# Mutating a minibinder against a Synechococcus alpha/beta hydrolase

The target was an alpha/beta hydrolase from an unclassified Synechococcus, possibly a single domain of it, and the binder was a 65-residue miniprotein.

Target sequence: MTPAFGGTVERLQLDLAGHRLGIMLERSGPRTAPLWLLLPALSTVSSRSEWKPLAEAVGDQRQLASLDWPGFGDSDRPAIGYDASLLRSALRAVLSYLHTIHPGRHNGSAGCGSWSPHR

Starting binder sequence: MIKLKRKNKKIRVIFMLLLNEKTIKIKPYIIIEGKISIEEEKELSEEEAIEYLGEIIEEYLKFKQ

Predicted complex (target, then binder):
Amino acid sequence: MTPAFGGTVERLQLDLAGHRLGIMLERSGPRTAPLWLLLPALSTVSSRSEWKPLAEAVGDQRQLASLDWPGFGDSDRPAIGYDASLLRSALRAVLSYLHTIHPGRHNGSAGCGSWSPHR
Amino acid sequence: MIKLKRKNKKIRVIFMLLLNEKTIKIKPYIIIEGKISIEEEKELSEEEAIEYLGEIIEEYLKFKQ
Repeated sequence: MTPAFGGTVERLQLDLAGHRLGIMLERSGPRTAPLWLLLPALSTVSSRSEWKPLAEAVGDQRQLASLDWPGFGDSDRPAIGYDASLLRSALRAVLSYLHTIHPGRHNGSAGCGSWSPHR
Repeated sequence: MIKLKRKNKKIRVIFMLLLNEKTIKIKPYIIIEGKISIEEEKELSEEEAIEYLGEIIEEYLKFKQ
């Protein structure tokens, strides 16, 4: 799959509002840099590619992630109702995934003092 | 909160989310007639962020109809 902003692409298989959908996620930048999730507009032609100029401008100063919403871009487009519940589910699933790979949460947080489960 | 129907103009809303350890800092950019403004940042738990963004998504879908 061709990256939209020079990153690494993944197709996440997610359970979204009762549907099993493949959702495209692209990430760029160092895994240790602050992570920014960039949400495309909800329009008939919007996709994560809207963020290419920003990705070029920030270079390696940020870790960037962006998805294609269900029904848009390279994500699955089944013949189902596309409503706020589905889009909320996609957002929740992607945020949960990104929290599992965020540097402060993954490996270094427990040993490096950046993790504070009570604060 | 973003009020899409306030001006009845073409409005795009885009979000940049900074993911911290337990919170999400949301930076909304509102574009009205080609002018960009940065709205008040919010720092929310994941559940609060999903609710906040979900309300904006729901309003946007009504506007788009």

The site centred on a target strand, Leu35 to Leu39, and the loop after it, Pro40 to Ser43. Nearby lay the target's Glu50 and Trp51 and a helical surface reaching from Ala84 to His99. The starting binder paired its first strand with the target strand and laid its helix across the helical surface.

Everything said here about binding comes from computed structures, with nothing measured. Each trial mutated the best binder so far, called the parent sequence, and was compared with it.

## Trial 1: L19E, K22I, K27M and E46Q

With L19E, K22I, K27M and E46Q, the variant came out behind in the prediction and could not be placed reliably on the target. In the parent, strand residue Leu19 had nestled against target Leu35, Leu95 and Leu98, a hydrophobic patch probably ill suited to glutamate. The other mutations may have contributed, since Lys27 had touched target Trp36 and Glu46 had hydrogen-bonded to target His99. The starting binder remained the parent.

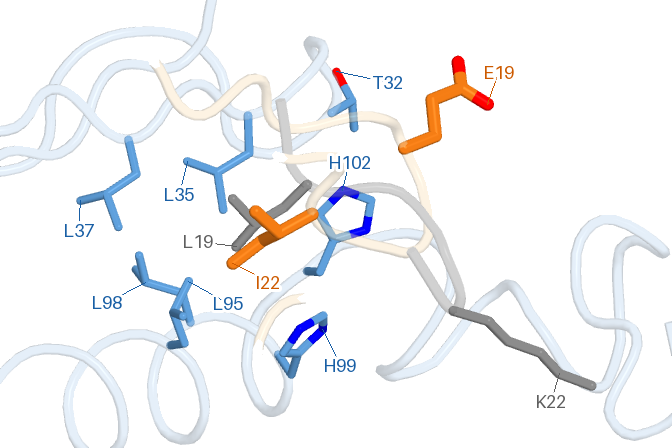
L19E and K22I near target Leu35, Leu95 and Leu98, with the variant laid onto the earlier pose, old side chains gray, new ones orange and target residues blue. Throughout, dashed lines are the polar contacts of just the one model drawn; a bond that most other predictions lack is treated as absent in the text.

## Trial 2: L17I, E55D, Y60H and L61I

Combining L17I, E55D, Y60H and L61I left predicted binding about level, and the parent was kept. Ile17 still touched target Leu37 but lost Leu39, and its backbone hydrogen bond moved from Leu37 to Leu35. In the binder helix, His60 gave up the tyrosine's hold on target Leu42, while Ile61 reached Leu42 and Leu87 and Asp55 formed a salt bridge with target Arg88. Gains and losses may have cancelled.

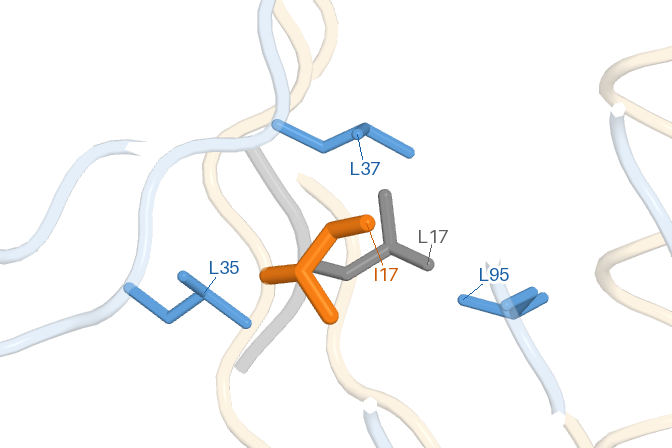
L17I beside target Leu35, Leu37 and Leu95, with the old binder laid onto the new pose.

## Trial 3: L17I and K64T

L17I paired with K64T made no clear difference in the prediction and was not retained. Ile17 kept side-chain contact with target Leu37 but lost Leu39 and the backbone bond. Position 64, at the helix end, only grazed the target as either residue. Isoleucine again seemed tolerable at 17, without evident advantage.

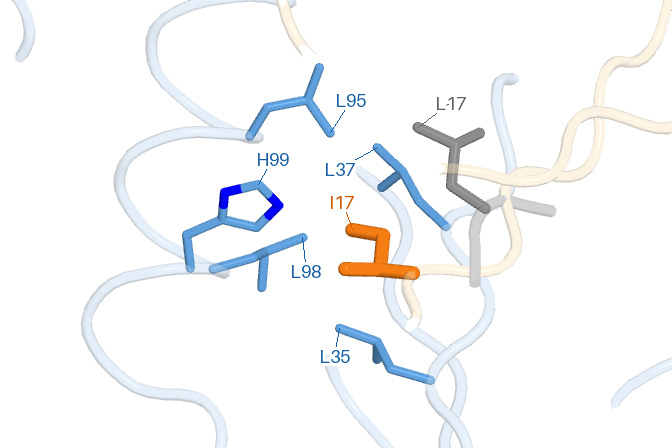
L17I near target Leu35, Leu37 and Leu95, with the old binder laid onto the new pose.

## Trial 4: M16L and Y60W

The M16L and Y60W variant was predicted to bind much like the parent, which stayed in place. Strand residue Leu16 touched target Trp36 and Leu38 but fell short of Trp51, which methionine had reached. Trp60 preserved the hydrogen bond to the backbone of target Leu42, as its ring NH allows, and added contact with Ala41.

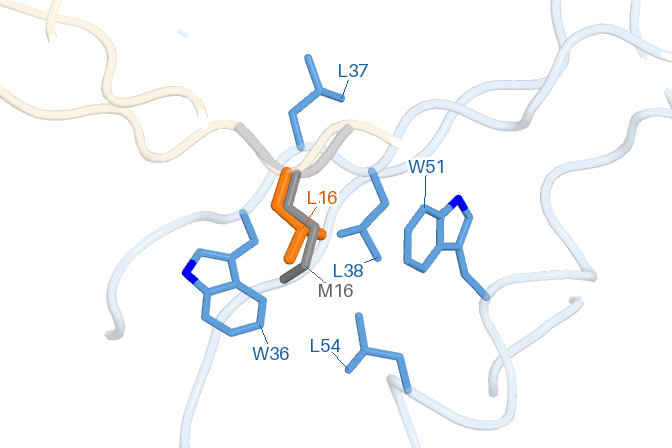
M16L beside target Trp36, Leu38 and Trp51.

## Trial 5: L18Y and E46D

L18Y with E46D neither boosted nor diminished predicted binding appreciably, and neither was kept. The larger Tyr18 extended its contact from target Trp36 to Pro34. The shorter Asp46 lost target Leu95 and the hydrogen bond to His99, and binder Phe15 lost its backbone bond to target Leu39.

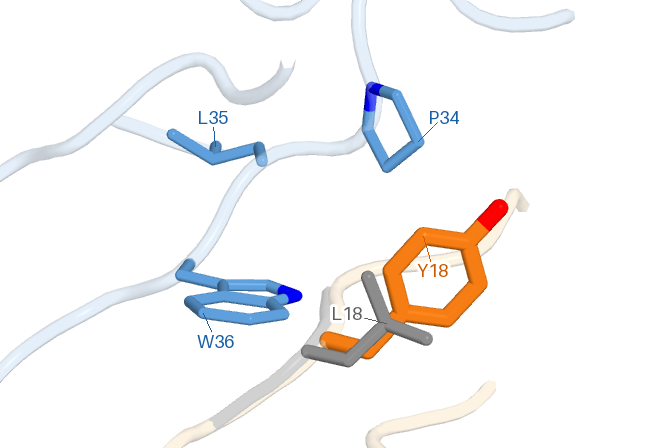
L18Y beside target Pro34 and Trp36.

## Trial 6: L17M and I50W

L17M and I50W together were predicted to diminish binding, leaving no trustworthy pose, and were discarded. Leu17 had rested against target Leu37 and Leu39, and helix residue Ile50 against target Arg92 and Leu95. A bulky tryptophan may have crowded the two helices, although the flexible methionine could also have been responsible.

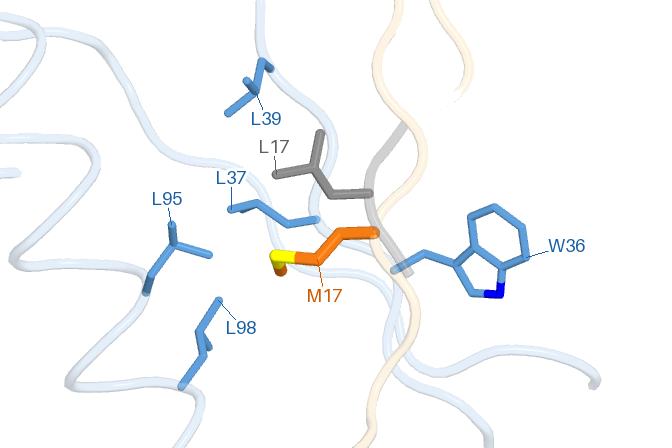
L17M near target Leu37 and Leu39, with the variant laid onto the earlier pose.

## Trial 7: F15K, N20L and L53F

The set F15K, N20L and L53F fell behind in the prediction, with its placement uncertain, and the parent stood. Phe15 had covered target Leu39, and Leu53 had met target Leu91, whereas loop residue Asn20 hardly reached the target. A charge at 15 or extra bulk at 53 could each have disrupted this hydrophobic packing.

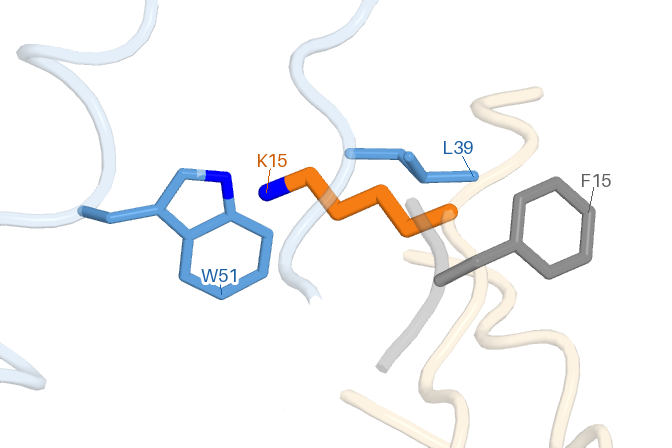
F15K near target Leu39 and Trp51, with the variant laid onto the earlier pose.

## Trial 8: I14T and L19I

I14T and L19I came out ahead in the prediction and became part of the parent sequence. Thr14 kept contact with target Trp51 and added Ala41. Ile19 retained the backbone bond and side-chain contact with target Leu35, but exchanged Leu95, Leu98 and His102 for Leu37. Binder Tyr60 also gained a hydrogen bond to the backbone of target Ser43. Both new residues are beta-branched and favor strands, which may have steadied the pairing, though their contributions could not be separated.

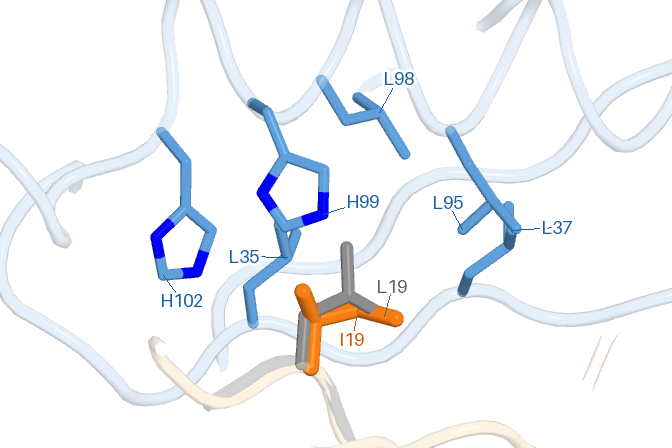
L19I among target Leu35, Leu37, Leu95 and Leu98.

## Trial 9: M16Y and I57L

Introducing M16Y and I57L diminished predicted binding, and the pair was dropped. No dependable pose emerged. Met16 had lain against target Trp36 and Leu38, where a rigid ring may have fitted poorly. Ile57 had sat among target Leu42, Ala84 and Leu87, where even the different branching of leucine could have mattered.

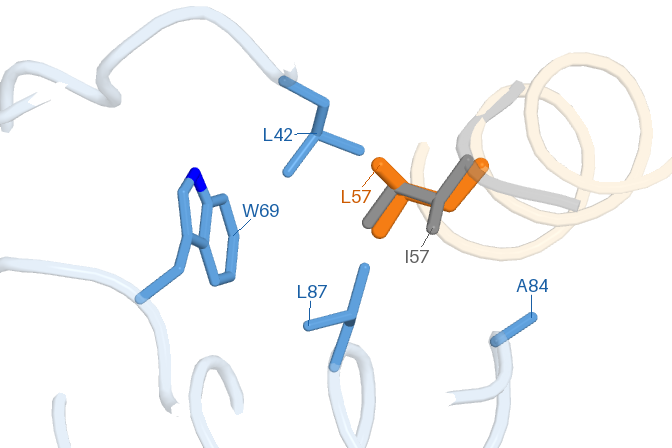
I57L among target Leu42, Trp69, Ala84 and Leu87.

## Trial 10: R12N, F15V, E51D and K64Q

R12N, F15V, E51D and K64Q put the variant behind in the prediction, so the parent was unchanged. Neutral Asn12 lost the arginine's salt bridge with target Glu50. Val15 kept its backbone bond and contact with target Leu39, but binder Leu17 lost touch with that leucine, suggesting thinner coverage. Gln64 made no steady contact, and a new salt bridge from Asp51 to target Arg88 did not rescue the set.

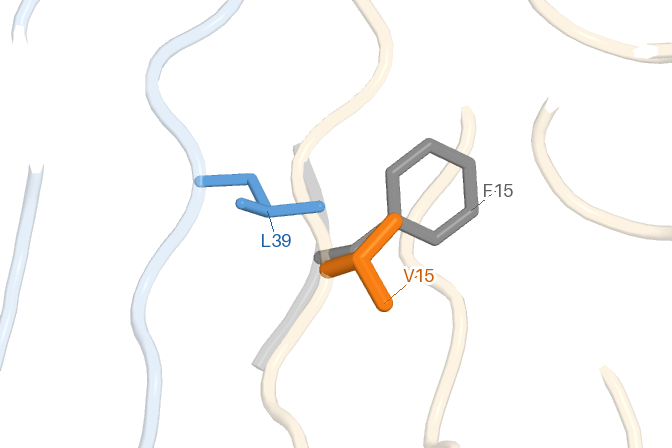
F15V beside target Leu39.

## Trial 11: L4F and E21P

L4F and E21P were predicted to boost binding, and both were carried forward. Neither of the new loop residues touched the target steadily, and binder Tyr60 lost its bond to target Ser43, so the contacts did not explain the gain. Proline may have stiffened the loop following the binding strand.

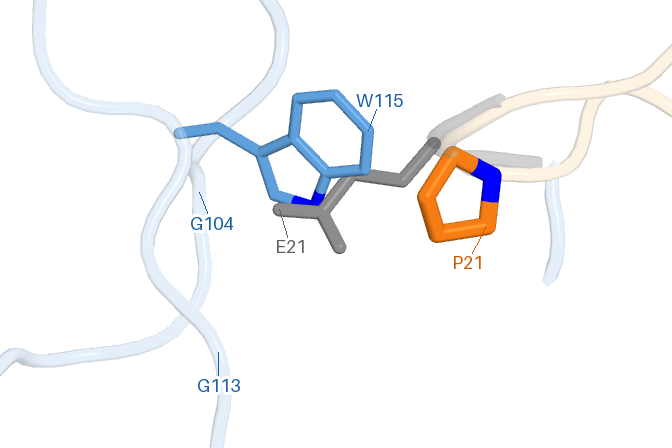
E21P with target Gly104, Gly113 and Trp115.

## Trial 12: R6K, M16E and P28A

With R6K, M16E and P28A, the variant moved ahead in the prediction and became the parent. Positions 6 and 28 had no steady target contact before or after. Glu16 kept target Trp36 and Leu38 and reached Trp51, which Met16 had by then lost. Like methionine, glutamate has a slender, flexible stem, so shape may have mattered more than polarity here. Alternatively, removing proline from the binder's second strand may have helped its fold.

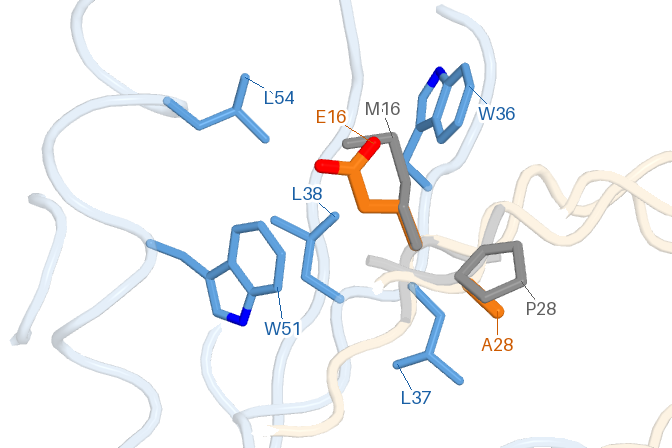
M16E and P28A, with target Trp36, Leu38 and Trp51.

## Trial 13: V13W, E51D and L61Y

Predicted binding diminished with V13W, E51D and L61Y, and none was kept. Trp13 only brushed target Ala41 and Leu42, Tyr61 added target Tyr82 to its contacts, and Asp51 again paired with target Arg88. However, binder Ile57 lost target Trp69, and binder Tyr60 lost its hydrogen bond to target Leu42. The larger rings may have disturbed neighboring contacts.

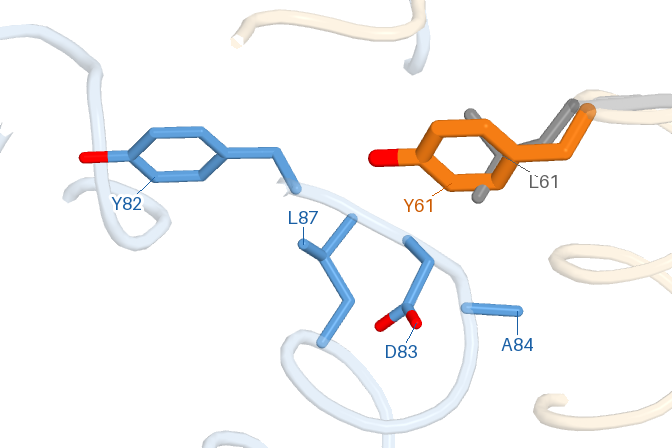
L61Y beside target Tyr82, Asp83 and Ala84.

## Trial 14: K6R, V13L and I19P

K6R, V13L and I19P came out far behind in the prediction and were rejected. Proline has no backbone NH to donate, and Pro19 lost both the hydrogen bond to target Leu35 and the isoleucine's hydrophobic contacts. The pose shifted, with Leu13 replacing Phe15 as the backbone partner of target Leu39. Arg6 stayed clear of the target, leaving disrupted strand pairing as the likeliest cause.

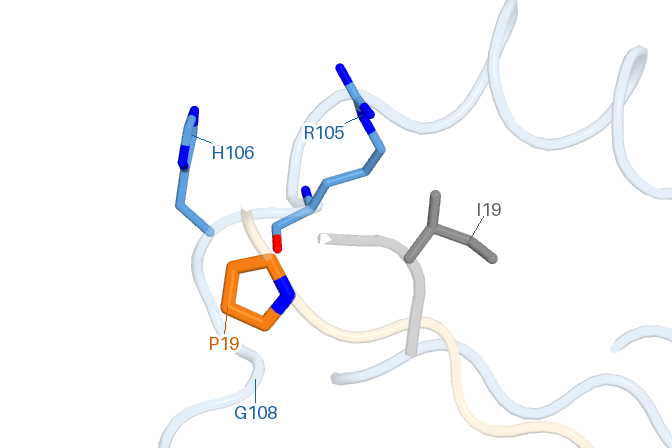
I19P near target Arg105 and His106, with the old binder laid onto the new pose.

## Trial 15: N20K and L53V

The pair N20K and L53V boosted predicted binding and entered the parent sequence. Lys20 merely skimmed target Arg105, while the smaller Val53 still touched target Leu91. Binder Ile50 and Glu51 both engaged target Arg88, the latter through a salt bridge, although a few other contacts lapsed, including Tyr60's hydrogen bond. Less bulk at 53 may have let the helix settle differently, consistent with the setback of the set containing L53F.

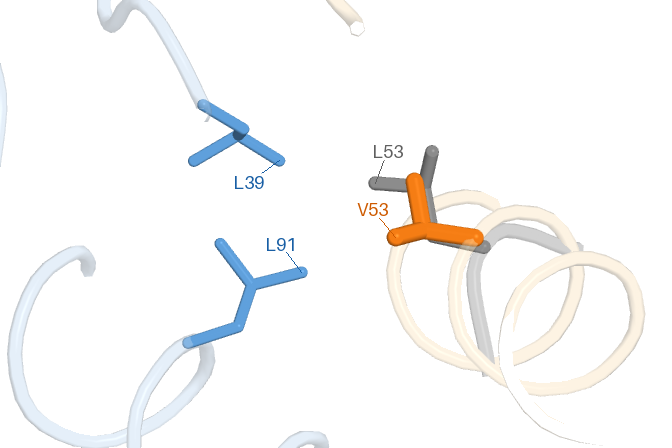
L53V beside target Leu39 and Leu91.

## Trial 16: R12E, V13R, L17V and E47Q

R12E, V13R, L17V and E47Q were predicted to diminish binding sharply, and the parent was retained. Val17 preserved the leucine's contacts, and Arg13 remained peripheral. The clearer changes were electrostatic. Glu12 lost the salt bridge to target Glu50 and placed a like charge nearby, while Gln47 reduced a salt bridge with target Arg92 to a hydrogen bond. Binder Glu46 and Glu51 also lost their links to target His99 and Arg88. Poorer charge matching was a plausible explanation.

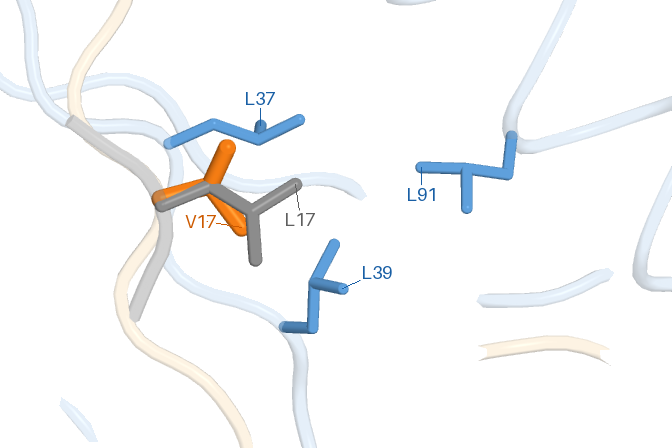
L17V beside target Leu37, Leu39 and Leu91.

## Trial 17: R12K and I32V

R12K and I32V finished about even with the parent in the prediction and were not adopted. Lys12 reproduced the arginine's contact with target Ala41 and its salt bridge with Glu50. Position 32, in the second strand, stayed off the interface.

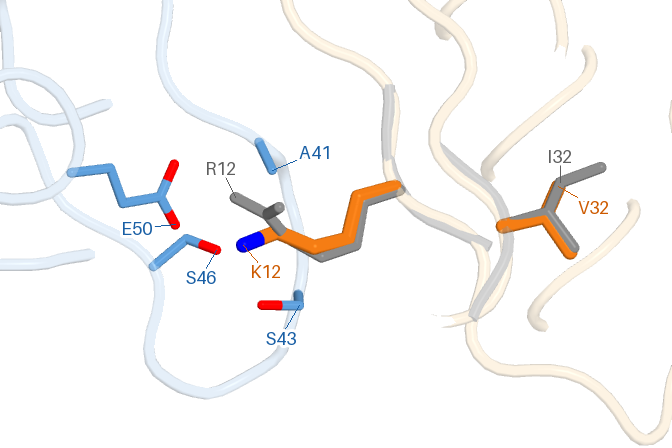
R12K and I32V, with target Ala41, Ser43 and Glu50.

## Trial 18: R12K, I30V, E41I and E58K

R12K, I30V, E41I and E58K came out ahead in the prediction and were all kept. This time Lys12 touched target Ala41 and Ser43 without bridging to Glu50. Lys58 retained target Ala84 but gave up a salt bridge with Arg88, and binder Val30 and Ile41 made no steady contact. These contacts did not account for the gain, which may have arisen within the binder's own fold.

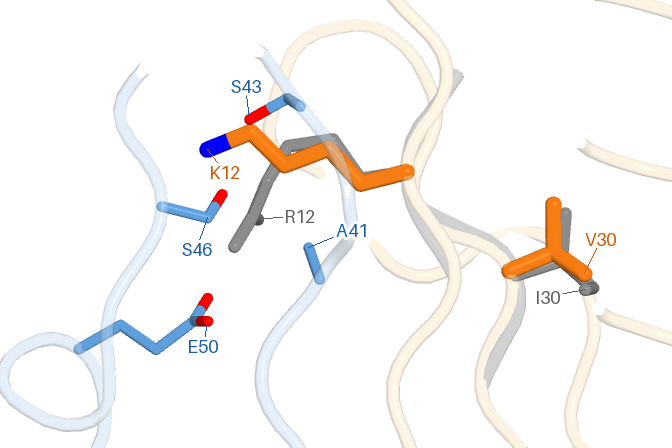
R12K and I30V, with target Ala41, Ser43 and Glu50.

## The resulting design

The variant from trial 18 was the best overall, far ahead of the start in the prediction and with a confidently modelled interface. It carried L4F, R6K, R12K, I14T, M16E, L19I, N20K, E21P, P28A, I30V, E41I, L53V and E58K.

Final binder sequence: MIKFKKKNKKIKVTFELLIKPKTIKIKAYVIIEGKISIEEIKELSEEEAIEYVGEIIKEYLKFKQ

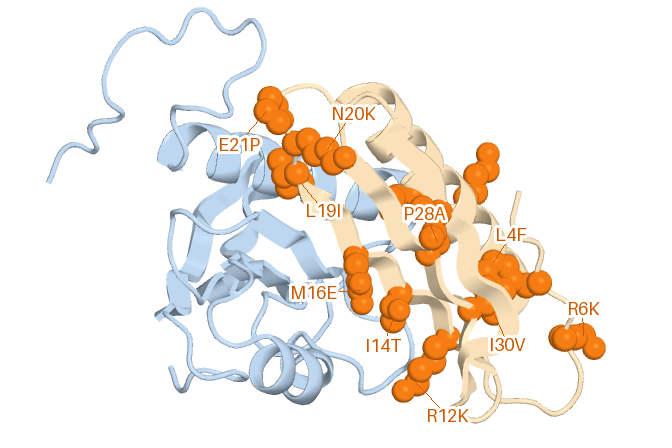
The whole final complex, with the target pale blue, the binder pale orange and side chains that differ from the start as orange spheres.

## What this target wants from a binder

The predictions favored a binder strand whose residues 15, 17 and 19 hydrogen-bonded to the backbone of target Leu39, Leu37 and Leu35. Hydrophobic side chains suited these positions, with Phe15, Leu17 and Ile19 in the best design. On the strand's other face, Thr14 and a slender residue at 16, such as glutamate, met target Trp51. Arginine or lysine suited position 12, near target Glu50, although the salt bridge itself proved dispensable.

Along the binder helix, the predictions favored compact aliphatic residues, Ile50, Val53 and Ile57, against target Leu95, Leu91 and Leu87, with Tyr60 covering target Leu42. Glutamates at 46, 47 and 51 complemented target His99, Arg92 and Arg88.

The predictions disfavored variants with proline at 19, charge at 15 or 19, a neutral or acidic residue at 12, or large rings at 13, 16, 50, 53 or 61. Because every trial combined mutations, these preferences remain inferences about individual positions.